# Side chains at the interface of a minibinder and a phage connector protein

The target was a phage gp6-like head-tail connector protein, from a family that helps join a bacteriophage's head to its tail. Its binding site was a largely helical surface, with exposed nonpolar and aromatic side chains bordered by polar loops.

Target sequence: MAAVDLALFKKHVRADDFADDDDYMQHLLDAAEISVIMATHRTEDELKAIGNGEIPMPVVQAIMMLAAHWYNQRESVSTTQLHQVPDSLSALIKPYRKLVRDKE

Starting sequence of the 82-residue minibinder: SLLEQARIRYLLGLLRNIVIFYMEGLAEGEVSLKGAKRAASIVLGLANYMLKHRAKTPKLKQIVRESIADIEKIANEGVARQ

Backbone model:
Amino acid sequence: MAAVDLALFKKHVRADDFADDDDYMQHLLDAAEISVIMATHRTEDELKAIGNGEIPMPVVQAIMMLAAHWYNQRESVSTTQLHQVPDSLSALIKPYRKLVRDKE
Amino acid sequence: SLLEQARIRYLLGLLRNIVIFYMEGLAEGEVSLKGAKRAASIVLGLANYMLKHRAKTPKLKQIVRESIADIEKIANEGVARQ
């Protein structure tokens, strides 16, 4: 179950009057969730502890941004740009990364 | 088209990397068996959705099928090493 509400995500990507991609968007949200949590090197429970019982809003925003990035890829002009993750995504995740595993 | 092919390969590549990362975490004791299996299930769910609904040509279907088989092999080998 994704931390991000599908209806909110649909509004974010301007797909709220278009239902044909709902299943696709839910699949993307689920994959984005595990990807963002992976990047923090924390468990979901550890993140909820930091966020007072809920996943912190910046992490939720990062999940939405990653899923939206994937959803909007149809307009990319080069394969190199298809691999780029927005810089703002990294900034949202960085404060929640585990220090012991914060290696580049 | 070549652009559509590139979009599908991009997403499948990311999905493959997620599964690799979780299976490495499983091997190192960083990820539970349940967690690694859930991640694999989520990734394969999306890849199968792409096969059914997004891969509109025989070429695109072949690309997605090959990636699903590769991801399944990675996940199965990672789980089996436990």

All structures and binding outcomes here were computed rather than measured, so they are at best reasonable guesses. Each step made substitutions in the baseline, meaning the best design up to that point, and was judged against it.

## Contacts along the binder's two helices

Step 1 made I42Y and R54W in helix 2. Binder Ile42 had rested against target Asp30, Ala31 and Ile34, while binder Arg54 had formed a salt bridge with target Asp21 and leaned on Tyr24. The mutant was predicted to bind much less avidly than the baseline. No reliable bound structure emerged, but tyrosine may have crowded the target helix, and tryptophan could not supply a salt bridge.

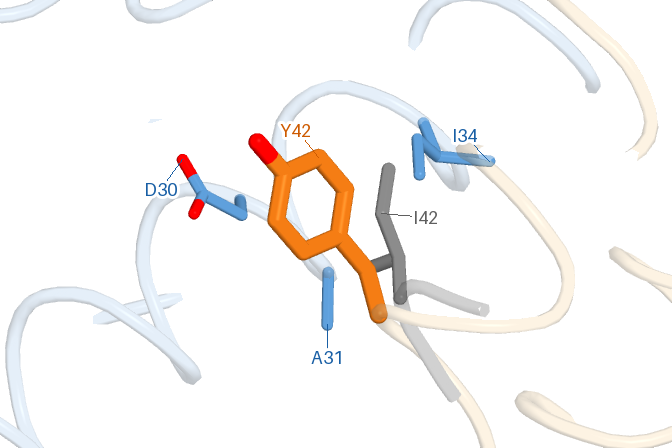
I42Y is shown with the old side chain in gray, the new one in orange and target Asp30, Ala31 and Ile34 in blue. Here and below, any dashes link polar atoms that lie close in one sampled model; the description keeps to bonds found in a majority of the models.

Step 2 made L3Y and Y22A in helix 1. Binder Leu3 had grazed target Ser76, whereas binder Tyr22 had lain against target Ile34 and Met38 and hydrogen-bonded to the Ile34 backbone. With these substitutions, the modelled complex seemed more loosely bound. Its geometry was uncertain, though losing both the ring and the hydroxyl of Tyr22 was a plausible cause.

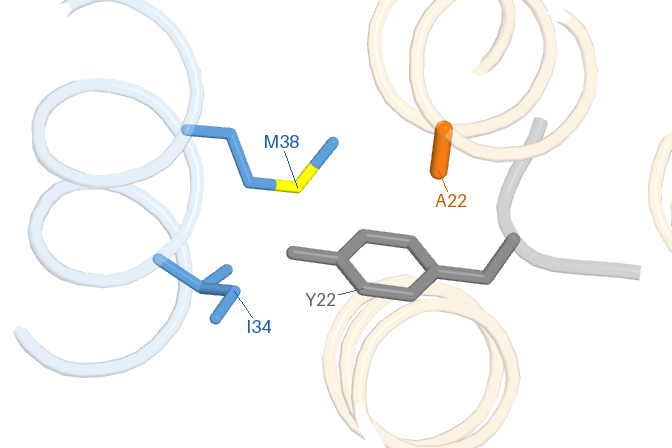
Y22A is shown beside target Ile34 and Met38.

Step 3 combined R7E and I18T in helix 1. Binder Arg7 had hydrogen-bonded to the backbone of target Gln73 and Arg74, touching both and Leu82; binder Ile18 had met target Ile34 and Ser35. The variant was expected to fall short of the baseline in binding. Its contacts were unresolved, but glutamate cannot replace arginine as a hydrogen-bond donor, and threonine offers less nonpolar surface, so either could have contributed.

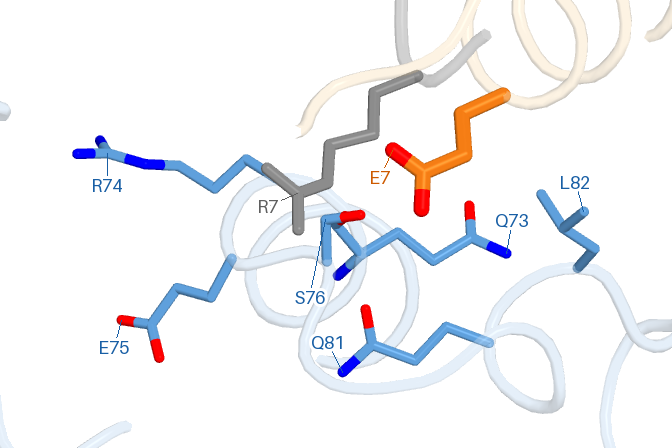
R7E is shown near target Gln73, Arg74, Glu75 and Leu82.

Step 4 paired R7E with I42W, changing the binder's contacts with the target's Gln73 loop and the helical surface around Ala31. This mutant was predicted to bind far less avidly than the baseline, and could not be placed reliably. Since step 3 shared R7E, the steeper drop suggested that tryptophan at 42 cost more than threonine at 18, perhaps through crowding.

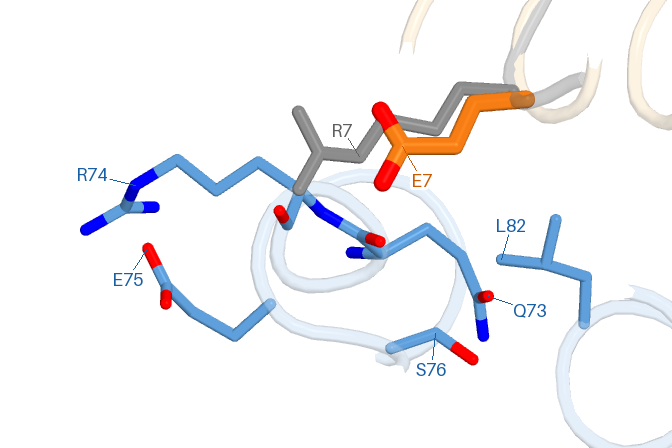
R7E is overlaid on the baseline pose near target Gln73, Arg74 and Leu82.

Step 5 introduced A6M and I18Y in helix 1. Binder Ala6 had brushed target Thr79 and Leu82, and binder Ile18 had sat against target Ile34 and Ser35. With this pair, the computed complex seemed much more loosely bound. No dependable arrangement was found, but a tyrosine ring may have been too large for the space isoleucine occupied.

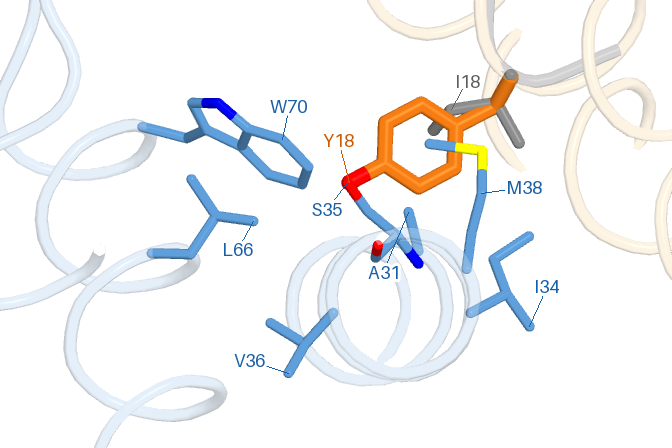
I18Y is overlaid on the baseline pose among target Ile34, Ser35, Met38 and Trp70.

Step 6 made L46S and R54K in helix 2. Binder Leu46 had nestled among target Tyr24, His27 and Leu28, and binder Arg54 had paired with target Asp21. The variant was expected to fall far short of the baseline. Its structure remained doubtful; because lysine kept the positive charge, losing leucine's hydrophobic packing seemed the likelier cause.

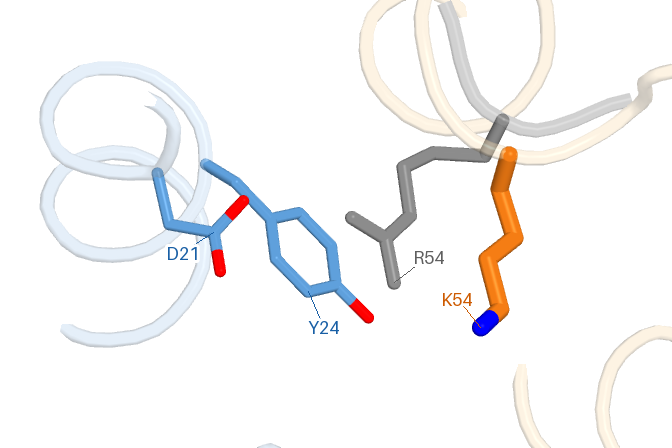
R54K is overlaid on the baseline pose beside target Asp21 and Tyr24.

## The binder's tyrosines and their surroundings

Step 7 combined Y10N and Y49R. In helix 1, binder Tyr10 had touched target Gln73, Leu82 and His83 and hydrogen-bonded to His69 and the Leu82 backbone. In helix 2, binder Tyr49 had covered target Asp23, Tyr24 and His27. The mutant was predicted to bind less avidly than the baseline. New contacts could not be assigned, but removing two broad rings probably reduced packing.

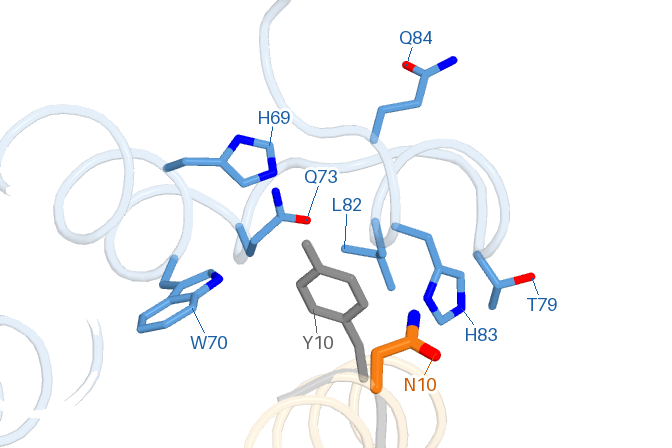
Y10N is overlaid on the baseline pose near target His69, Gln73, Leu82 and His83.

Step 8 made A6W and Y10T, a helical turn apart, where binder Ala6 had skimmed target Leu82 and binder Tyr10 had pressed against it. With both substitutions, the modelled complex seemed more loosely bound. Although the binder's placement was unclear, a ring at position 6 apparently did not make up for the one removed at 10.

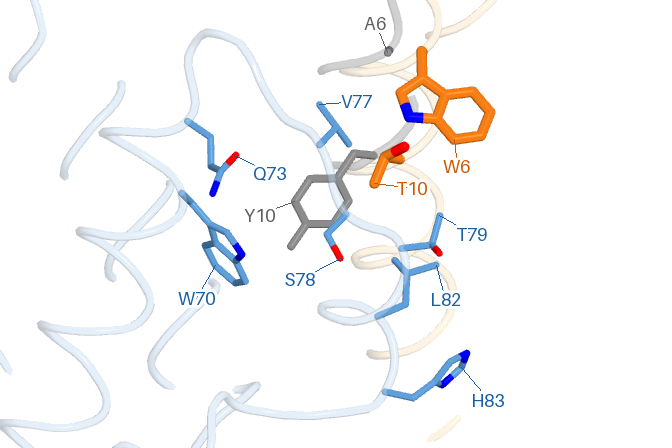
Y10T and A6W are shown near target Trp70, Gln73, Thr79 and Leu82.

Step 9 introduced R38M and L46F in helix 2. Binder Arg38 had lightly touched target Met1, Glu33 and Ile34, while binder Leu46 had fitted against target Tyr24, His27 and Leu28. The variant was expected to fall well short of the baseline, and gave no trustworthy structure. Together with step 6, this suggested that position 46 needed leucine's shape as well as its hydrophobicity.

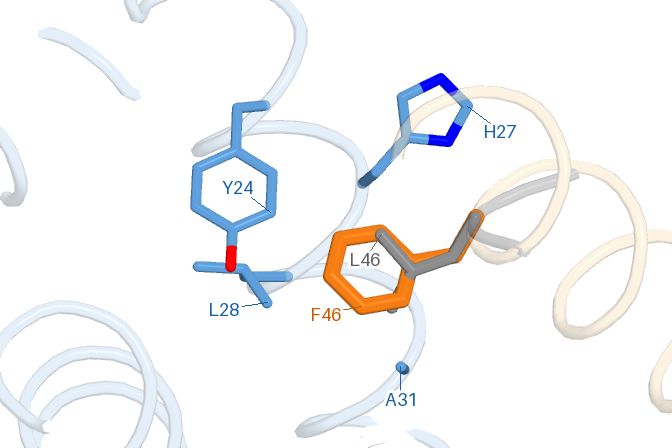
L46F is overlaid on the baseline pose among target Tyr24, His27, Leu28 and Ala31.

Step 10 paired Y22F with E30Y. Binder Tyr22 had hydrogen-bonded to the backbone of target Ile34, while Glu30, in a binder loop, had no lasting target contact. The mutant was predicted to bind much less avidly than the baseline. Phenylalanine lacks the hydroxyl for that bond, but with the geometry unresolved, a disturbed loop was also possible.

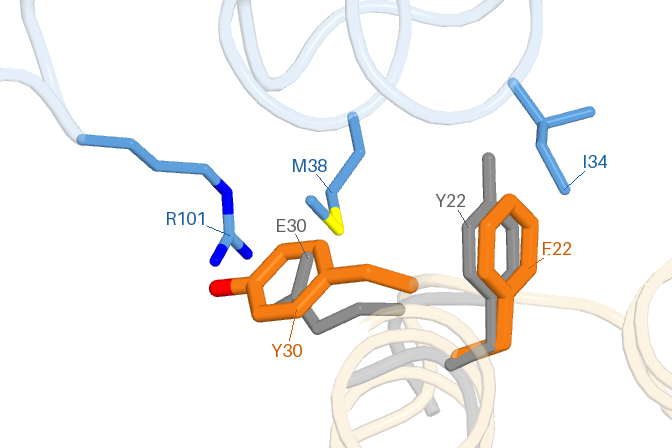
Y22F and E30Y are overlaid on the baseline pose with target Ile34, Met38 and Arg101.

Step 11 made Y10A and Y22I, replacing the binder tyrosines that had hydrogen-bonded to target His69 and Ile34, respectively. With these substitutions, the computed complex seemed far more loosely bound. No clear binding mode emerged. Neither replacement had a ring or a hydroxyl, so two separate anchors on helix 1 may have weakened together.

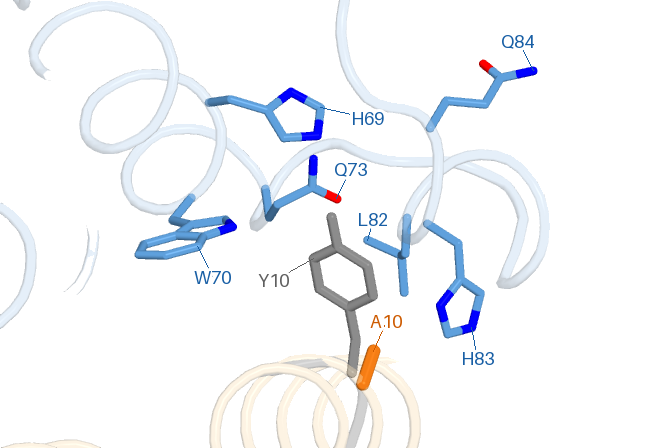
Y10A is overlaid on the baseline pose near target His69, Gln73 and Leu82.

## The middle and edges of the interface

Step 12 combined R7Y and I42H. Binder Arg7 had held the backbone of target Gln73 and Arg74, and binder Ile42 had met target Asp30, Ala31 and Ile34. The variant was expected to fall far below the baseline in binding. Its contacts were uncertain, but every ring tried at 42 had accompanied a large loss, suggesting limited room. Losing arginine's hydrogen bonds may have added to the cost.

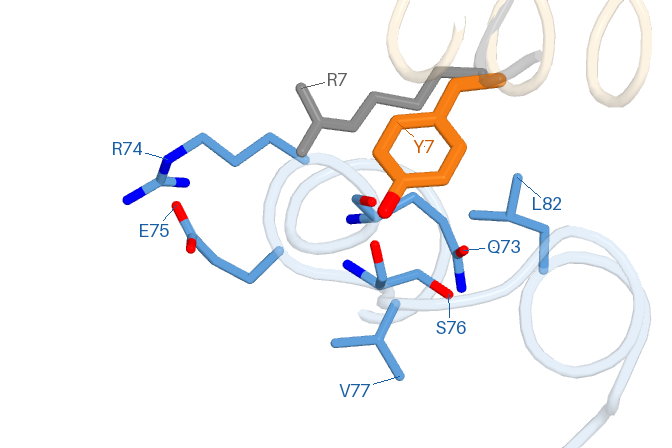
R7Y is overlaid on the baseline pose near target Gln73, Arg74 and Leu82.

Step 13 introduced A6E and Y10F. Binder Ala6 had just reached target Thr79 and Leu82, and binder Tyr10 had hydrogen-bonded to target His69 and Leu82. The mutant was predicted to bind less avidly than the baseline. Without a dependable structure, the missing hydroxyl and the new charge near a target leucine both remained possible explanations.

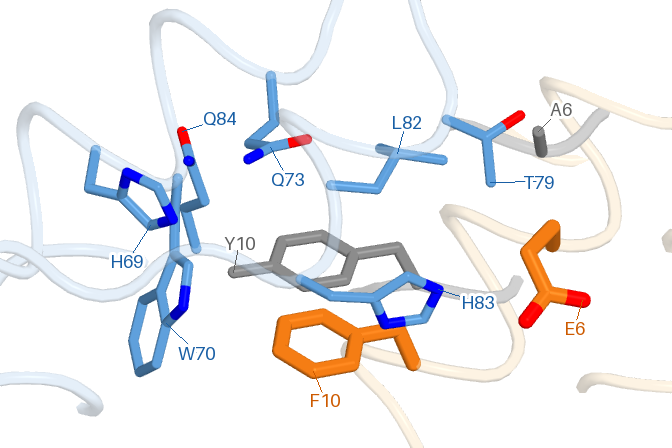
Y10F and A6E are shown with target His69, Thr79, Leu82 and His83.

Step 14 made G45S and Y49H in helix 2. Binder Gly45 had grazed target His27, and binder Tyr49 had lain across target Asp23, Tyr24 and His27. With this pair, the modelled complex seemed more loosely bound, and its arrangement was unsettled. Histidine's smaller, more polar ring may have covered the patch less well, or serine may have crowded it.

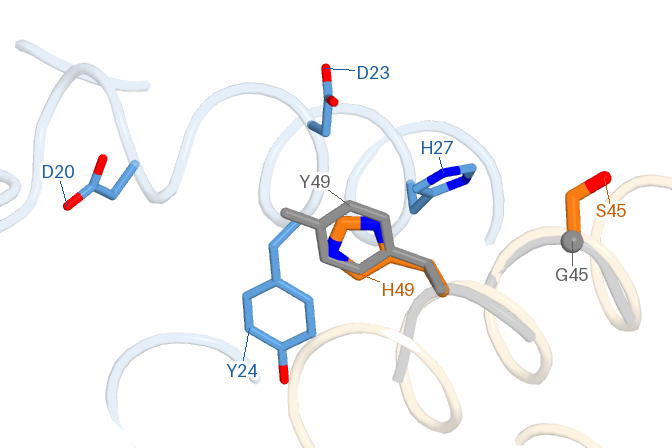
Y49H and G45S are shown beside target Asp23, Tyr24 and His27.

Step 15 paired L14P with E30K. Binder Leu14, within helix 1, had rested on target Trp70, while binder Glu30 had no regular partner on the target. The variant was expected to surpass the baseline in binding by a wide margin, and both substitutions were carried forward.

Binder Pro14 only brushed target Trp70, and binder Lys30 made no persistent target contact. Elsewhere, binder Val31 gained packing against target Met38, and binder Tyr10 lost its hydrogen bond to the target's Leu82 backbone. These contacts did not explain so large a gain. Proline lacks a backbone NH and often bends a helix, so it may have adjusted the fit of helix 1, but neither substitution was tested alone.

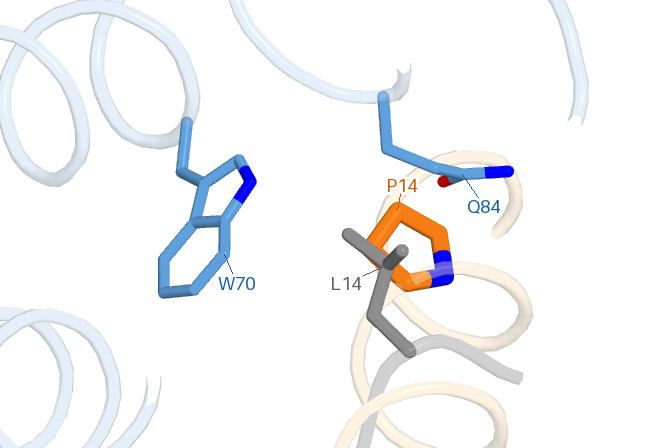
L14P is shown with target Trp70 and Gln84.

Step 16 made L3R and M23I in helix 1 of the new baseline. Binder Leu3 had skimmed target Glu75, and binder Met23 had made no consistent target contact. The mutant was predicted to bind about as well as the baseline, which was kept. Binder Arg3 lay against target Arg74, so repulsion between the positive charges may have offset the added packing. Binder Ile23 found no steady partner.

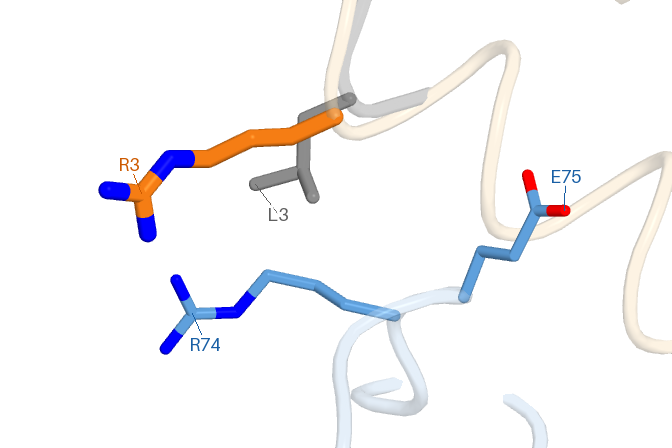
L3R is shown beside target Arg74 and Glu75.

Step 17 combined F21N in helix 1 with K30E, which restored the loop's original glutamate. In the baseline, binder Phe21 had only grazed target Met38, and binder Lys30 had no stable target contact. With these substitutions, the modelled complex seemed more tightly bound, and the variant became the baseline.

Binder Asn21 touched target Met38 only lightly, but binder Glu30 now hydrogen-bonded to and lay against target His41. Binder Leu3 also gained packing against target Arg74. A carboxylate suits histidine as a hydrogen-bond acceptor, yet Glu30 had made no such bond in the starting design, where Phe21 rested on His41. The smaller asparagine, perhaps helped by Pro14, may have opened access, though their contributions were not separated.

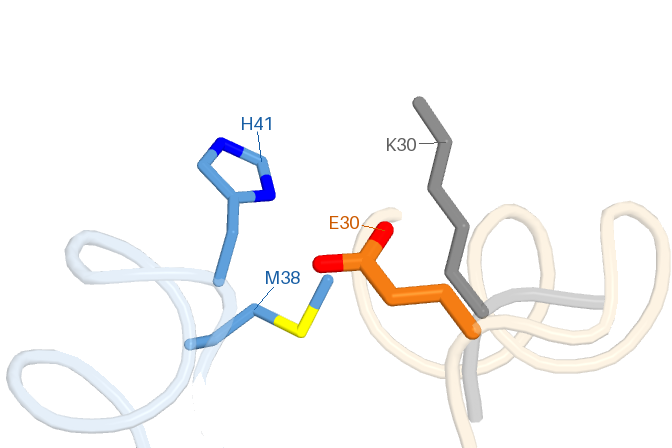
K30E is shown beside target Met38 and His41.

## The interface as a whole

The best design overall came from step 17. It differed from the start only by L14P and F21N, was predicted to bind far better, and had a confidently modelled interface.

Final sequence: SLLEQARIRYLLGPLRNIVINYMEGLAEGEVSLKGAKRAASIVLGLANYMLKHRAKTPKLKQIVRESIADIEKIANEGVARQ

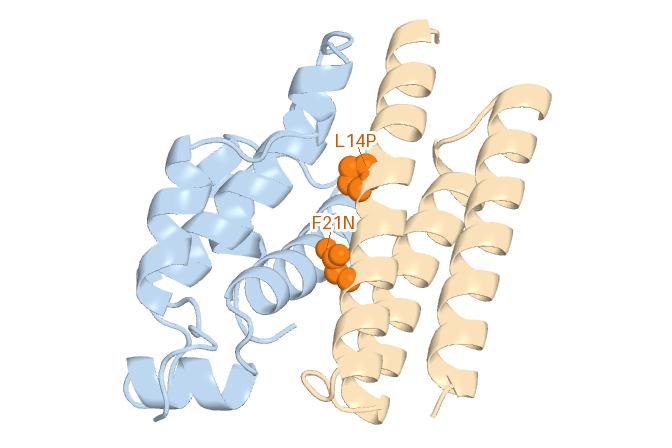
The whole final complex is shown with the target in pale blue, the binder in pale orange and the side chains that differ from the start as orange spheres.

Because substitutions came in pairs, the preferences at single positions remained inferences. In the middle of the interface, the predictions favored medium-sized aliphatic side chains on the binder: Ile18 against target Ile34, Ser35 and Trp70, Ile42 against target Asp30, Ala31 and Ile34, and Leu46 against target Tyr24, His27 and Leu28. Binder Leu11 and Pro14 also covered target Trp70 in the final model.

Around this core, they favored binder tyrosines: Tyr10 against target Gln73 and Leu82, Tyr22 bonded to the target's Ile34 backbone, and Tyr49 over target Tyr24 and His27. The edges suited charged binder residues with specific partners: Arg7 with the target's Gln73 backbone, Arg54 with target Asp21, and Glu30, in the company of Pro14 and Asn21, with target His41.

The predictions argued against rings at binder positions 18, 42 and 46, small polar residues at 18 and 46, and replacing those three tyrosines or two arginines. They gave no reason to add a positive charge at binder position 3, beside target Arg74.